User: The target is a bacterial Activator of Hsp90 ATPase homolog 1-like protein.

Target sequence: MNQQNYHCSIAADVTPHEAFEAVNHVNEWWAKKIEGSAEKLNDVFTVRFGDTWVAFKIAEFIPDKKVVWQVTDCYLPWLNDKTEWNGTSVAFEISALGDETQVTLTHIGLVPGVECYGMCEAGWNHHFRESFFKLLTEHVGAPE

Starting antibody Fv, numbered sequentially along each chain: VH: QVQLQQSGPELVRPGASVKMSCKASGYSSTILDMHWVKQRPGQALEWIGMINGFQDYTTLNQKFRGKATLNVDKSSNTAYMQLSSLTSEDSAVYYCARKRRKEFYWGQGTTLTVSS VL: DIQMTQSPASLSASVGETVTITCRASENINKYLTWYQQKQGKSPQLLVYNANNLAEGVPSRFSGSGSGTQFSLKINSLQPEDFGGYFCQHYLRFPLTFGGGTKLEVK

Co-folded model of the target and the binder:
Amino acid sequence: MNQQNYHCSIAADVTPHEAFEAVNHVNEWWAKKIEGSAEKLNDVFTVRFGDTWVAFKIAEFIPDKKVVWQVTDCYLPWLNDKTEWNGTSVAFEISALGDETQVTLTHIGLVPGVECYGMCEAGWNHHFRESFFKLLTEHVGAPE
Amino acid sequence: QVQLQQSGPELVRPGASVKMSCKASGYSSTILDMHWVKQRPGQALEWIGMINGFQDYTTLNQKFRGKATLNVDKSSNTAYMQLSSLTSEDSAVYYCARKRRKEFYWGQGTTLTVSS
Amino acid sequence: DIQMTQSPASLSASVGETVTITCRASENINKYLTWYQQKQGKSPQLLVYNANNLAEGVPSRFSGSGSGTQFSLKINSLQPEDFGGYFCQHYLRFPLTFGGGTKLEVK
């Protein structure tokens, strides 16, 4: 089935480098509780929200251009399929938009047919579209 | 350089609404973040808010919630601000300003006079 | 909201003198501070960004300094074109706020 992966784009008056650094400071926009490191290729880190957690490996790391997080394990207790994110990937692509910078988040494997799509779409809209954008424009995000 | 051209002076009655414009032109002029600022004589400048035209995201100063509405027309590369329920305290010069990196580029200002 | 307190509100000086204008922030704003010049009837013109970086085309007699909560704009050897209004602005987070301004007048 050729359903489209979730994606969201934002643009802000920052350099590509500033956007790239902000993506990697995961505790400043997404989750306050981070275990591990998100600083280079093959780094592993886990985000936590109460009983929910997701473990990642950085599978691509192209300075100022791209970061890919591969989901290696997770526990999503609010779903029937508590490991639904396993094997999916979250890609951040950074590009110029004139003198500004565009960042696109694509969650590869998050498609309308999966159990969490509606709730996970709302989650990404909150964490990426709002909190990450706030980090870029106001220097302080709203991680949870 | 980005150039910001604002609409002309407005003379309006109390209780009315007004809509003023700010057209961006020049190299790399696509409206992304547009700020609006109020300046009354003898007073500090007041930031009204910002609109991001890429996301249609607006942030307003709490003082201007219910007073100001910000919009962007992407096809004409023009930002708009509407002020409602006008009183004499709304008489001021209004600037649009675009932040580009660490600099603000200002329009020439729109003078609003509210009189009975 | 972050309050910006600017002093003095007015200042009289002669051509050739050196003057200093200060801004104080109600909380730490790092170096996220801008200085503007505004001539009567004109839009603001950028002088200094990031507290101590001169904007392009601004004469070297202008300088900005400070970080945290205390900031200064210094004008060495005043020229006739330097008389007018000056104000600071922080850009750490929204709402953006401005100093009350300083009117620099010829003595």
């Amino acid at each position: 089935m050729n359903q489209q992966n979730y994606h969201c784009s934002i643009a802000a008056d920052v350099t590509p480098h500033e956007a790239f650094e902000a993506v990697n400071h995961v505790n400043e926009w997404w989750a306050k509780k981070i275990e591990g490191s998100a600083e280079k290729l093959n780094d592993v880190f886990t985000v936590r929200f109460g009983d929910t957690w997701v473990a990642f490996k950085i599978a691509e790391f192209i300075p100022d251009k791209k970061v890919v997080w591969q989901v290696t394990d997770c526990y999503l207790p609010w779903l029937n399929d508590k490991t639904e994110w396993n094997g999916t990937s979250v890609a951040f692509e950074i590009s110029a938009l004139g003198d500004e910078t565009q960042v696109t988040l694509t969650h590869i494997g998050l498609v309308p047919g999966v159990e969490c799509y509606g709730m996970c779409e709302a989650g990404w809209n909150h964490h990426f579209r709002e909190s990450f954008f706030k980090l870029l424009t106001e220097h302080v995000g709203a991680p949870e | 350089q980005v150039q910001l051209q604002q609409s002309g002076p407005e003379l309006v009655r109390p209780g009315a609404s007004v809509k003023m414009s700010c057209k961006a032109s020049g190299y790399s002029s696509t409206i992304l973040d547009m700020h609006w600022v109020k300046q009354r004589p003898g007073q500090a400048l007041e930031w009204i808010g910002m609109i991001n035209g890429f996301q249609d995201y607006t942030t307003l100063n709490q003082k201007f919630r219910g007073k100001a509405t910000l919009n962007v027309d992407k096809s004409s590369n023009t930002a708009y601000m509407q002020l409602s329920s006008l009183t004499s305290e709304d008489s001021a010069v209004y600037y649009c300003a675009r932040k580009r990196r660490k600099e603000f580029y200002w329009g020439q200002g729109t003078t609003l006079t509210v009189s009975s | 909201d972050i309050q910006m307190t600017q002093s003095p509100a007015s200042l009289s000086a002669s051509v050739g003198e050196t003057v200093t204008i200060t801004c104080r922030a109600s909380e730490n704003i790092n170096k996220y501070l801008t200085w503007y010049q505004q001539k009567q009837g004109k839009s603001p013109q950028l002088l200094v960004y990031n507290a101590n970086n001169l904007a392009e085309g601004v004469p070297s007699r202008f300088s900005g300094s400070g970080s945290g909560t205390q900031f200064s704009l210094k004008i060495n050897s005043l020229q006739p074109e330097d008389f007018g209004g000056y104000f600071c602005q922080h850009y750490l987070r929204f709402p953006l706020t401005f100093g009350g301004g300083t009117k620099l007048e010829v003595k």

Reply: Every structure and every effect on binding described here is computed, and none is measured.

User: What happens in the first trial, with heavy R101L, light Y91R and light R93Y?

Reply: The combination is expected to reduce affinity. In the starting design, heavy Arg101 in CDR-H3 forms a salt bridge with target Asp13, touches Thr15 and hydrogen bonds to the backbone of Asp99. In CDR-L3, light Tyr91 grazes target His139 and light Arg93 rests against Glu138. The variant has no reliable pose, so its contacts are unknown. Leucine cannot form a salt bridge, but no single mutation can be blamed. The starting design remains the reference.

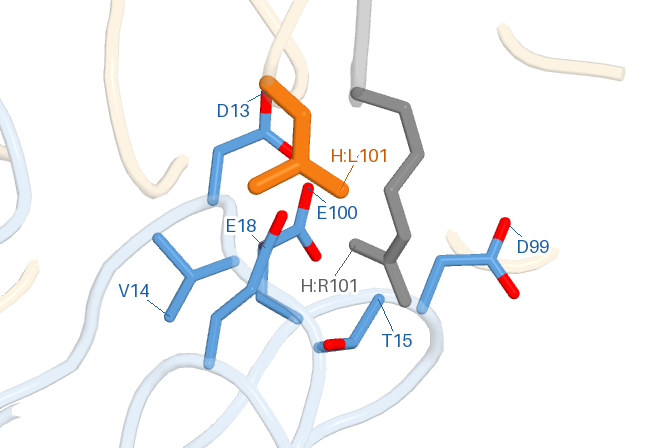
Heavy R101L is overlaid on the earlier pose near target Asp13, Thr15 and Asp99, with the old side chain gray, the new one orange and target residues blue. Dashes in these pictures mark polar contacts in a single prediction; the text counts only contacts that most of the models share.

User: What about light Y32R?

Reply: It is predicted to be deleterious. Light Tyr32 in CDR-L1 lies against His139 in a target loop, and with arginine the complex cannot be modelled confidently. A flexible, charged side chain may be a poor substitute for a ring beside that histidine.

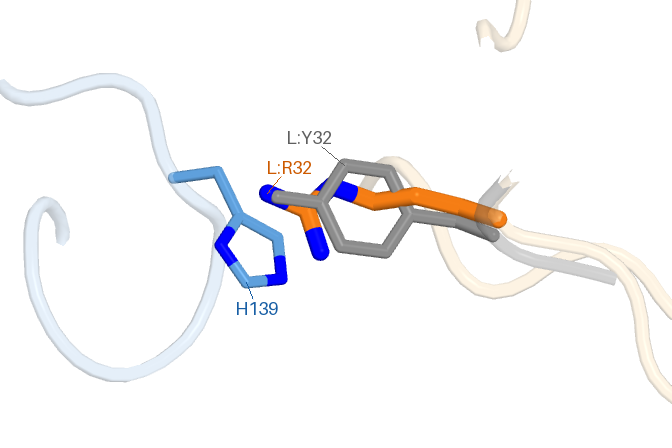
Light Y32R is overlaid on the earlier pose beside target His139.

User: How do heavy S28R, heavy K99R and light L92F fare together?

Reply: This variant is expected to be a weaker binder. In the reference, heavy Ser28 in CDR-H1 has no consistent target contact, heavy Lys99 in CDR-H3 pairs with target Asp13, and light Leu92 in CDR-L3 brushes target Glu138 and His139. Arginine preserves the charge at heavy 99, but without a dependable pose the cause of the loss stays open.

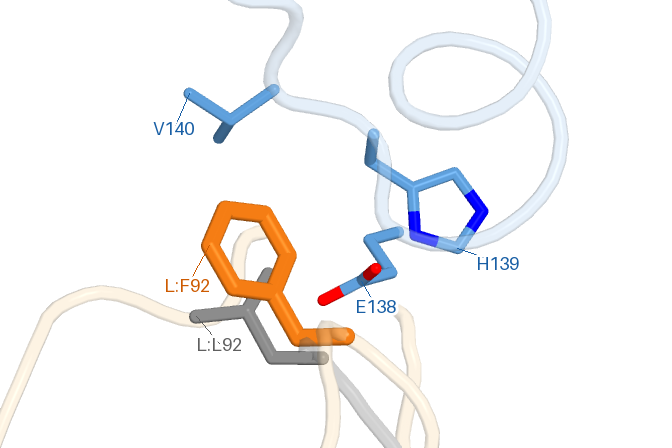
Light L92F is shown with target Glu138, His139 and Val140.

User: And light L92N by itself?

Reply: That is expected to reduce affinity. A leucine that only skims target Glu138 and His139 becomes a polar amide, and the placement of the antibody turns uncertain. Such faint original contacts do not explain the result.

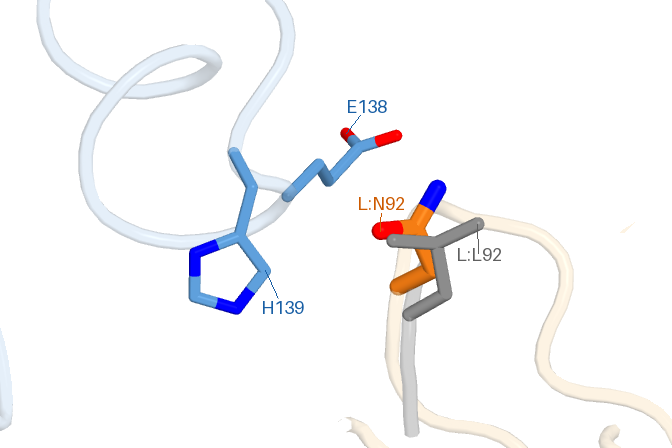
Light L92N is shown with target Glu138 and His139.

User: What does heavy R101Y do?

Reply: The mutation is predicted to be deleterious, and it yields no reliable pose. Tyrosine cannot reproduce the arginine's salt bridge to target Asp13. With target Asp99 also close, I infer that a long, positive side chain suits this acidic patch.

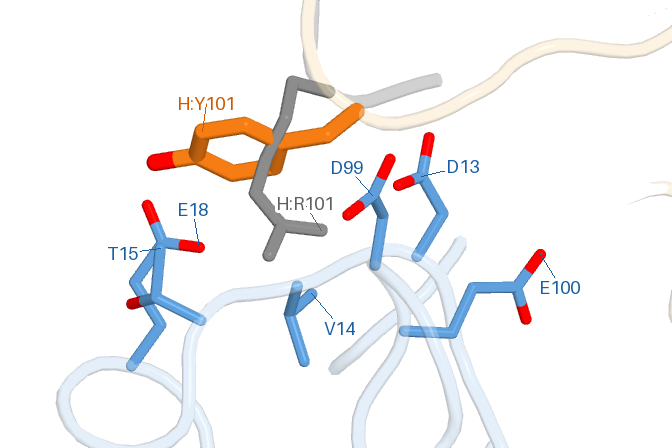
Heavy R101Y is shown among target Asp13, Thr15, Glu18, Asp99 and Glu100.

User: How does light Y32H compare with the reference?

Reply: It is expected to be a weaker binder, with no confidently modelled complex. Histidine keeps a ring, but a smaller and more polar one. Since arginine also fares worse, tyrosine's size and hydroxyl may both matter against target His139.

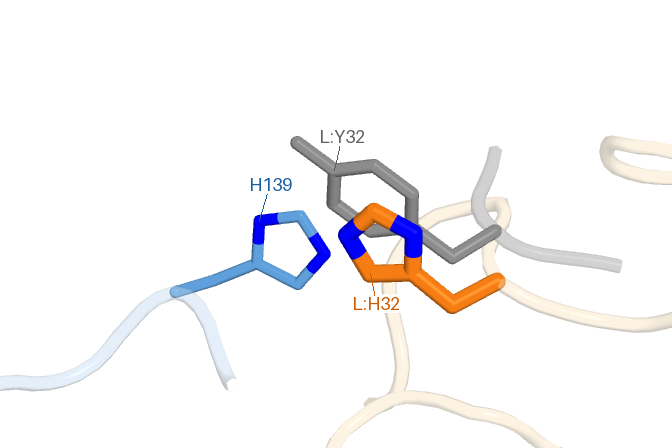
Light Y32H is shown next to target His139.

User: What is the effect of heavy D33I?

Reply: It is expected to reduce affinity. Heavy Asp33 in CDR-H1 makes only marginal contact with target Asp13. Removing one of two neighboring negative charges might seem helpful, yet the isoleucine variant has no dependable pose. The contacts offer no explanation.

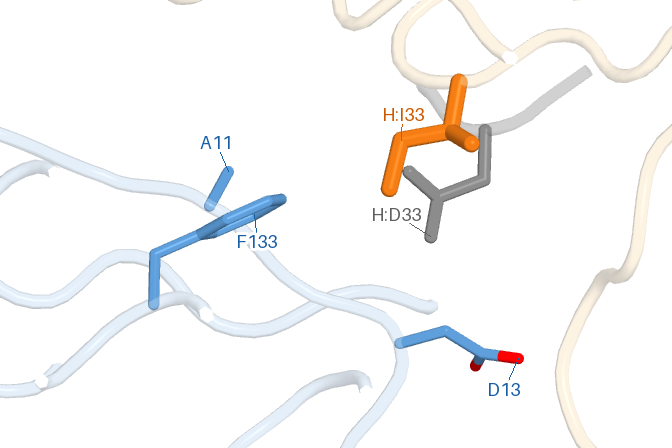
Heavy D33I is shown with target Ala11, Asp13 and Phe133.

User: What about heavy Q55F?

Reply: This is expected to enhance affinity greatly. Heavy Gln55 in CDR-H2 sits against target Ile10, on a strand, and Phe133, on a helix, while its backbone hydrogen bonds to target Arg129. Phenylalanine keeps all of that and also presses against Arg129. An aromatic ring probably fills this largely nonpolar space better than an amide, and arginine offers a good surface for a ring to lie on. The variant becomes the reference.

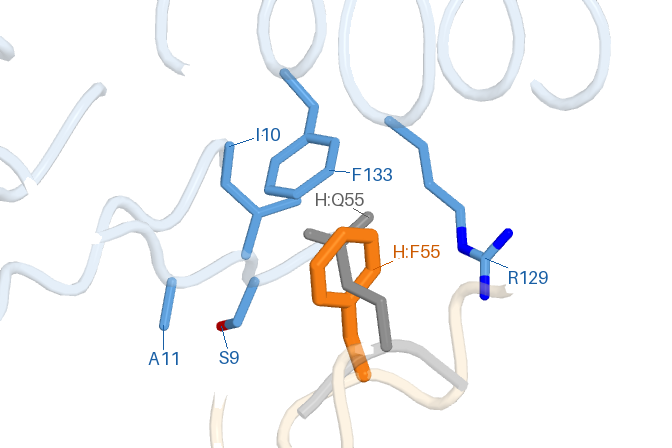
Heavy Q55F is shown with target Ile10, Arg129 and Phe133.

User: What does heavy E103K do to this reference?

Reply: It is predicted to be beneficial. Neither residue at this CDR-H3 position contacts the target consistently. Nearby, heavy Arg101 trades its salt bridge with target Asp13 for one with Asp99. The effect may be indirect, since reversing the charge makes the loop more positive as it faces an acidic surface. Heavy Lys103 is carried forward.

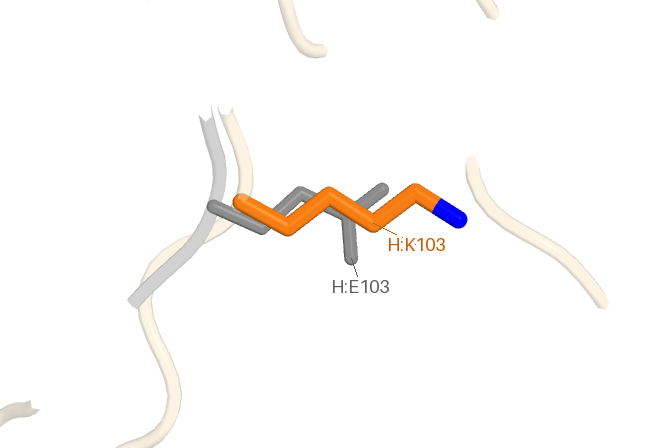
Heavy E103K is shown with no target residue close enough to draw.

User: And heavy D33E, heavy R100V and light L92Y together?

Reply: The resulting design is expected to be a stronger binder. Light Tyr92 retains leucine's contact with target His139 and adds a hydrogen bond to it through its own backbone. Heavy Val100 gives up arginine's salt bridge to target Asp99 and only grazes Asp13 and Glu100. Heavy Glu33 puts its negative charge near target Asp13, which is normally unfavorable.

Elsewhere, heavy Tyr27 gains a hydrogen bond to the backbone of target Asp99, heavy Leu32 settles against target Ala12 and Leu97, and heavy Arg98 loses its salt bridge to target Glu100. The new packing and hydrogen bonds may outweigh the electrostatic costs, but no one mutation can take the credit. All three enter the reference.

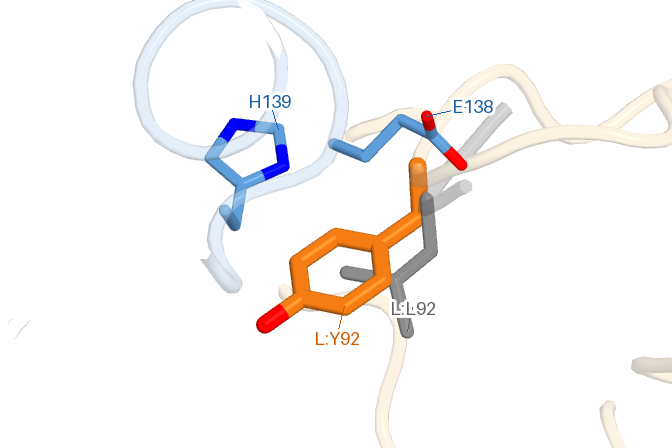
Light L92Y is shown with target Glu138 and His139.

User: What happens with light Y92D?

Reply: It is predicted to be neutral. Aspartate keeps the backbone hydrogen bond to target His139 but loses the ring's packing. Light Tyr32 also loses a hydrogen bond to His139, while heavy Lys102 gains a salt bridge with target Glu18. The ring seems dispensable in this background, or its loss is offset. The reference keeps Tyr92.

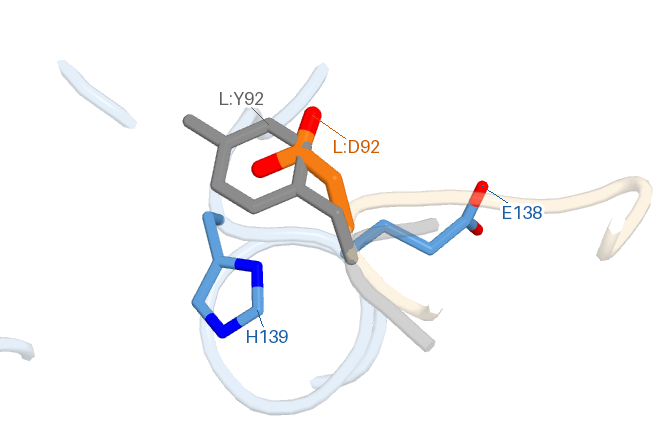
Light Y92D is shown with target Glu138 and His139.

User: How about heavy S29T?

Reply: Affinity is expected to stay about the same. Heavy Ser29 in CDR-H1 just reaches target Glu100, and threonine has no lasting contact, as fits a peripheral position. Heavy Lys102 pairs with target Glu18 and light Phe94 meets target Thr137, without a clear predicted benefit. The mutation is not kept.

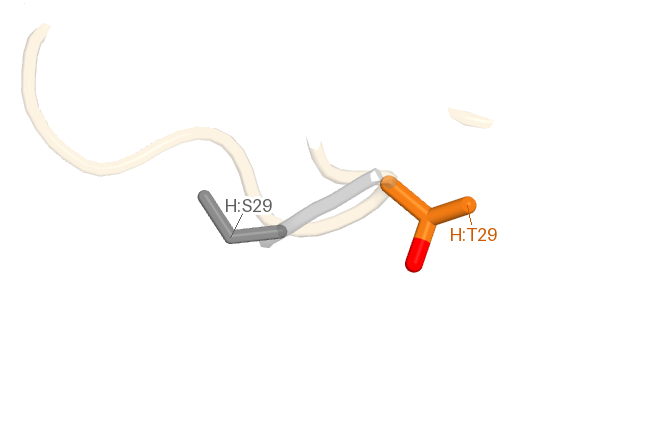
Heavy S29T is shown with the old binder overlaid on the new pose and no target residue close enough to draw.

User: What comes of heavy F55Y, heavy R101N and light Y32N?

Reply: This variant is expected to be a much weaker binder. Heavy Tyr55 keeps phenylalanine's contacts and adds a hydrogen bond to the backbone of target Arg129. Heavy Asn101 retains the backbone hydrogen bond to target Asp13 and the contact with Asp99, but has no charge. Light Asn32 scarcely reaches target His139, losing both tyrosine's packing and its hydrogen bond.

New contacts from heavy Lys99 to target Asp13 and heavy Lys102 to target Glu18 do not compensate. The changes at light 32 and heavy 101 are plausible causes given the earlier single mutations, though a cost from the hydroxyl at heavy 55 cannot be excluded.

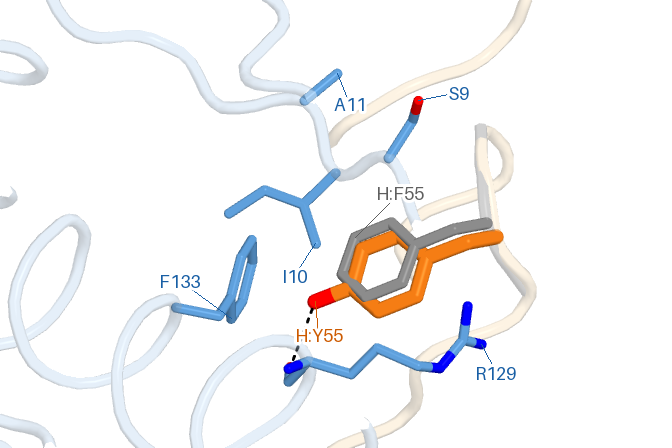
Heavy F55Y is shown with target Ile10, Arg129 and Phe133.

User: What does light R93N change?

Reply: It is predicted to be neutral. Asparagine rests against target Glu138 as arginine does, and that arginine forms no salt bridge there. Heavy Asp56 gains a backbone hydrogen bond to target Arg129 and light Phe94 touches target Thr137, while heavy Tyr27 loses its bond to target Asp99. The reference stands.

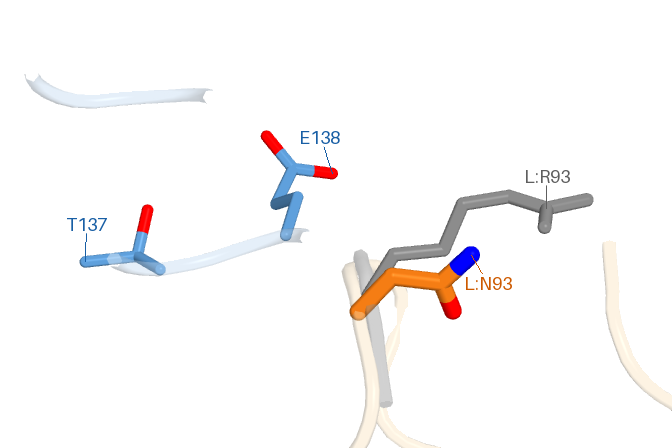
Light R93N is shown with target Thr137 and Glu138.

User: And light R93S?

Reply: Affinity is again expected to be essentially unchanged. Even serine maintains contact with target Glu138, suggesting that neither length nor charge is required here. Added contacts from heavy Lys99, heavy Lys102 and light Phe94, to target Asp13, Glu18 and Thr137 respectively, bring no clear predicted gain. Light Arg93 stays.

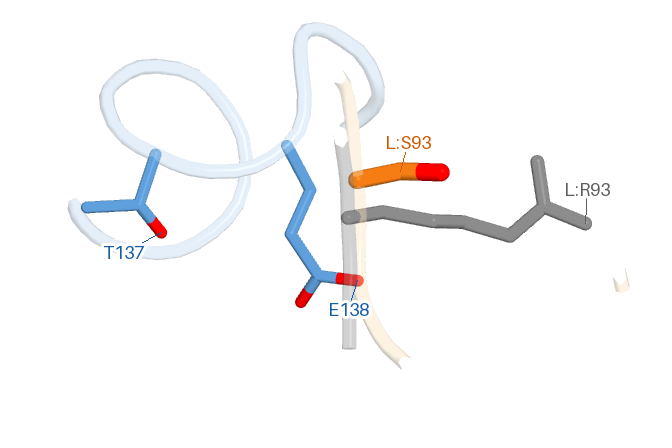
Light R93S is shown with target Thr137 and Glu138.

User: How do heavy V100I, heavy R101P and light Y92G fare?

Reply: Together they are expected to reduce affinity sharply, and no reliable pose emerges. In the reference, heavy Val100 hardly meets the target, while the backbones of heavy Arg101 and light Tyr92 hydrogen bond to target Asp13 and His139 respectively. Proline removes a charge and a backbone NH and constrains CDR-H3, and glycine may loosen CDR-L3. Either could contribute, but the effects cannot be separated.

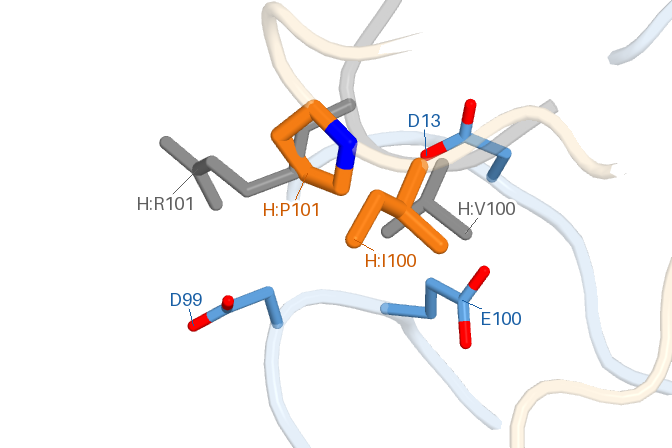
Heavy R101P and V100I are overlaid on the earlier pose near target Asp13, Asp99 and Glu100.

User: What about heavy F54I?

Reply: It is predicted to be deleterious. Heavy Phe54 in CDR-H2 spreads across target strand residues Ser9, Ile10, Ala11, Leu97 and Gln102, whereas isoleucine reaches only Ala11 and Leu97. Heavy Tyr27 loses its bond to target Asp99 and heavy Leu32 leaves target Leu97, although heavy Arg98 regains its salt bridge to target Glu100. This surface seems to need a broad ring, and being nonpolar is not enough.

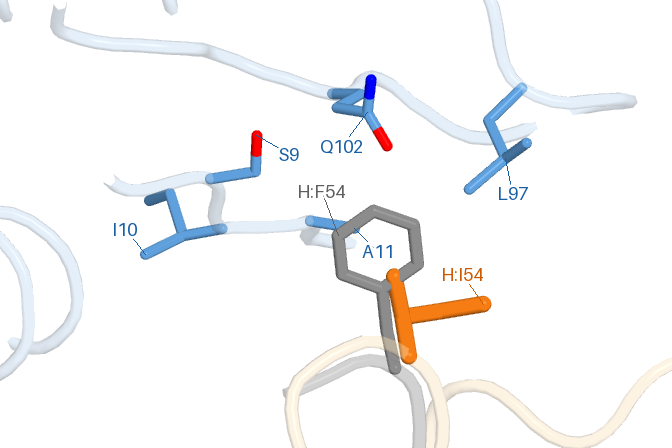
Heavy F54I is shown with target Ser9, Ile10, Ala11, Leu97 and Gln102.

User: Which design is best overall?

Reply: It is the reference carrying heavy D33E, Q55F, R100V and E103K with light L92Y. It is expected to be a much stronger binder than the start, and its interface is modelled with confidence.

Final sequence: VH: QVQLQQSGPELVRPGASVKMSCKASGYSSTILEMHWVKQRPGQALEWIGMINGFFDYTTLNQKFRGKATLNVDKSSNTAYMQLSSLTSEDSAVYYCARKVRKKFYWGQGTTLTVSS VL: DIQMTQSPASLSASVGETVTITCRASENINKYLTWYQQKQGKSPQLLVYNANNLAEGVPSRFSGSGSGTQFSLKINSLQPEDFGGYFCQHYYRFPLTFGGGTKLEVK

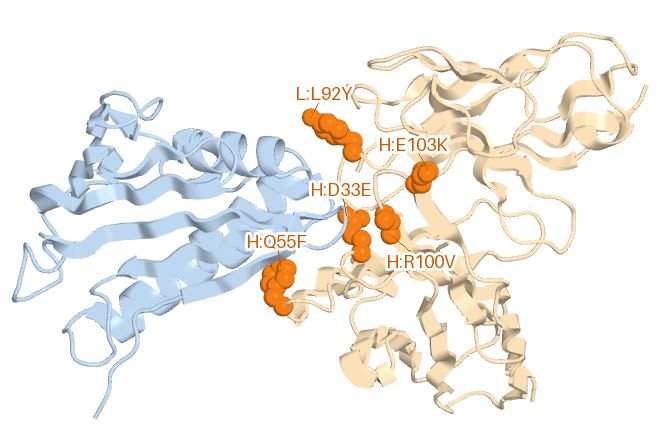
The whole final complex is shown with the target pale blue, the binder pale orange and side chains that differ from the start as orange spheres.

User: What does this target want from a binder?

Reply: The predictions favor aromatic rings in CDR-H2, with heavy Phe54 across the target strands and heavy Phe55 among target Ile10, Arg129 and Phe133. Heavy Asn52, Tyr57 and Leu32 surround them in the model, though they are untested. Facing target Asp13 and Asp99, the predictions favor a positive CDR-H3 with heavy Lys99, Arg101 and Lys103, although heavy 100 can be valine in the combination tried.

At target Glu138 and His139, they favor light Tyr32, accompanied by backbone hydrogen bonds from light 92 and 94. Light 93 accepts small polar residues, light 92 accepts aspartate in the final background, and heavy 29 accepts threonine. They argue against replacing light Tyr32 or heavy Arg101, against isoleucine at heavy 33 or 54, and against asparagine at light 92 in the starting background.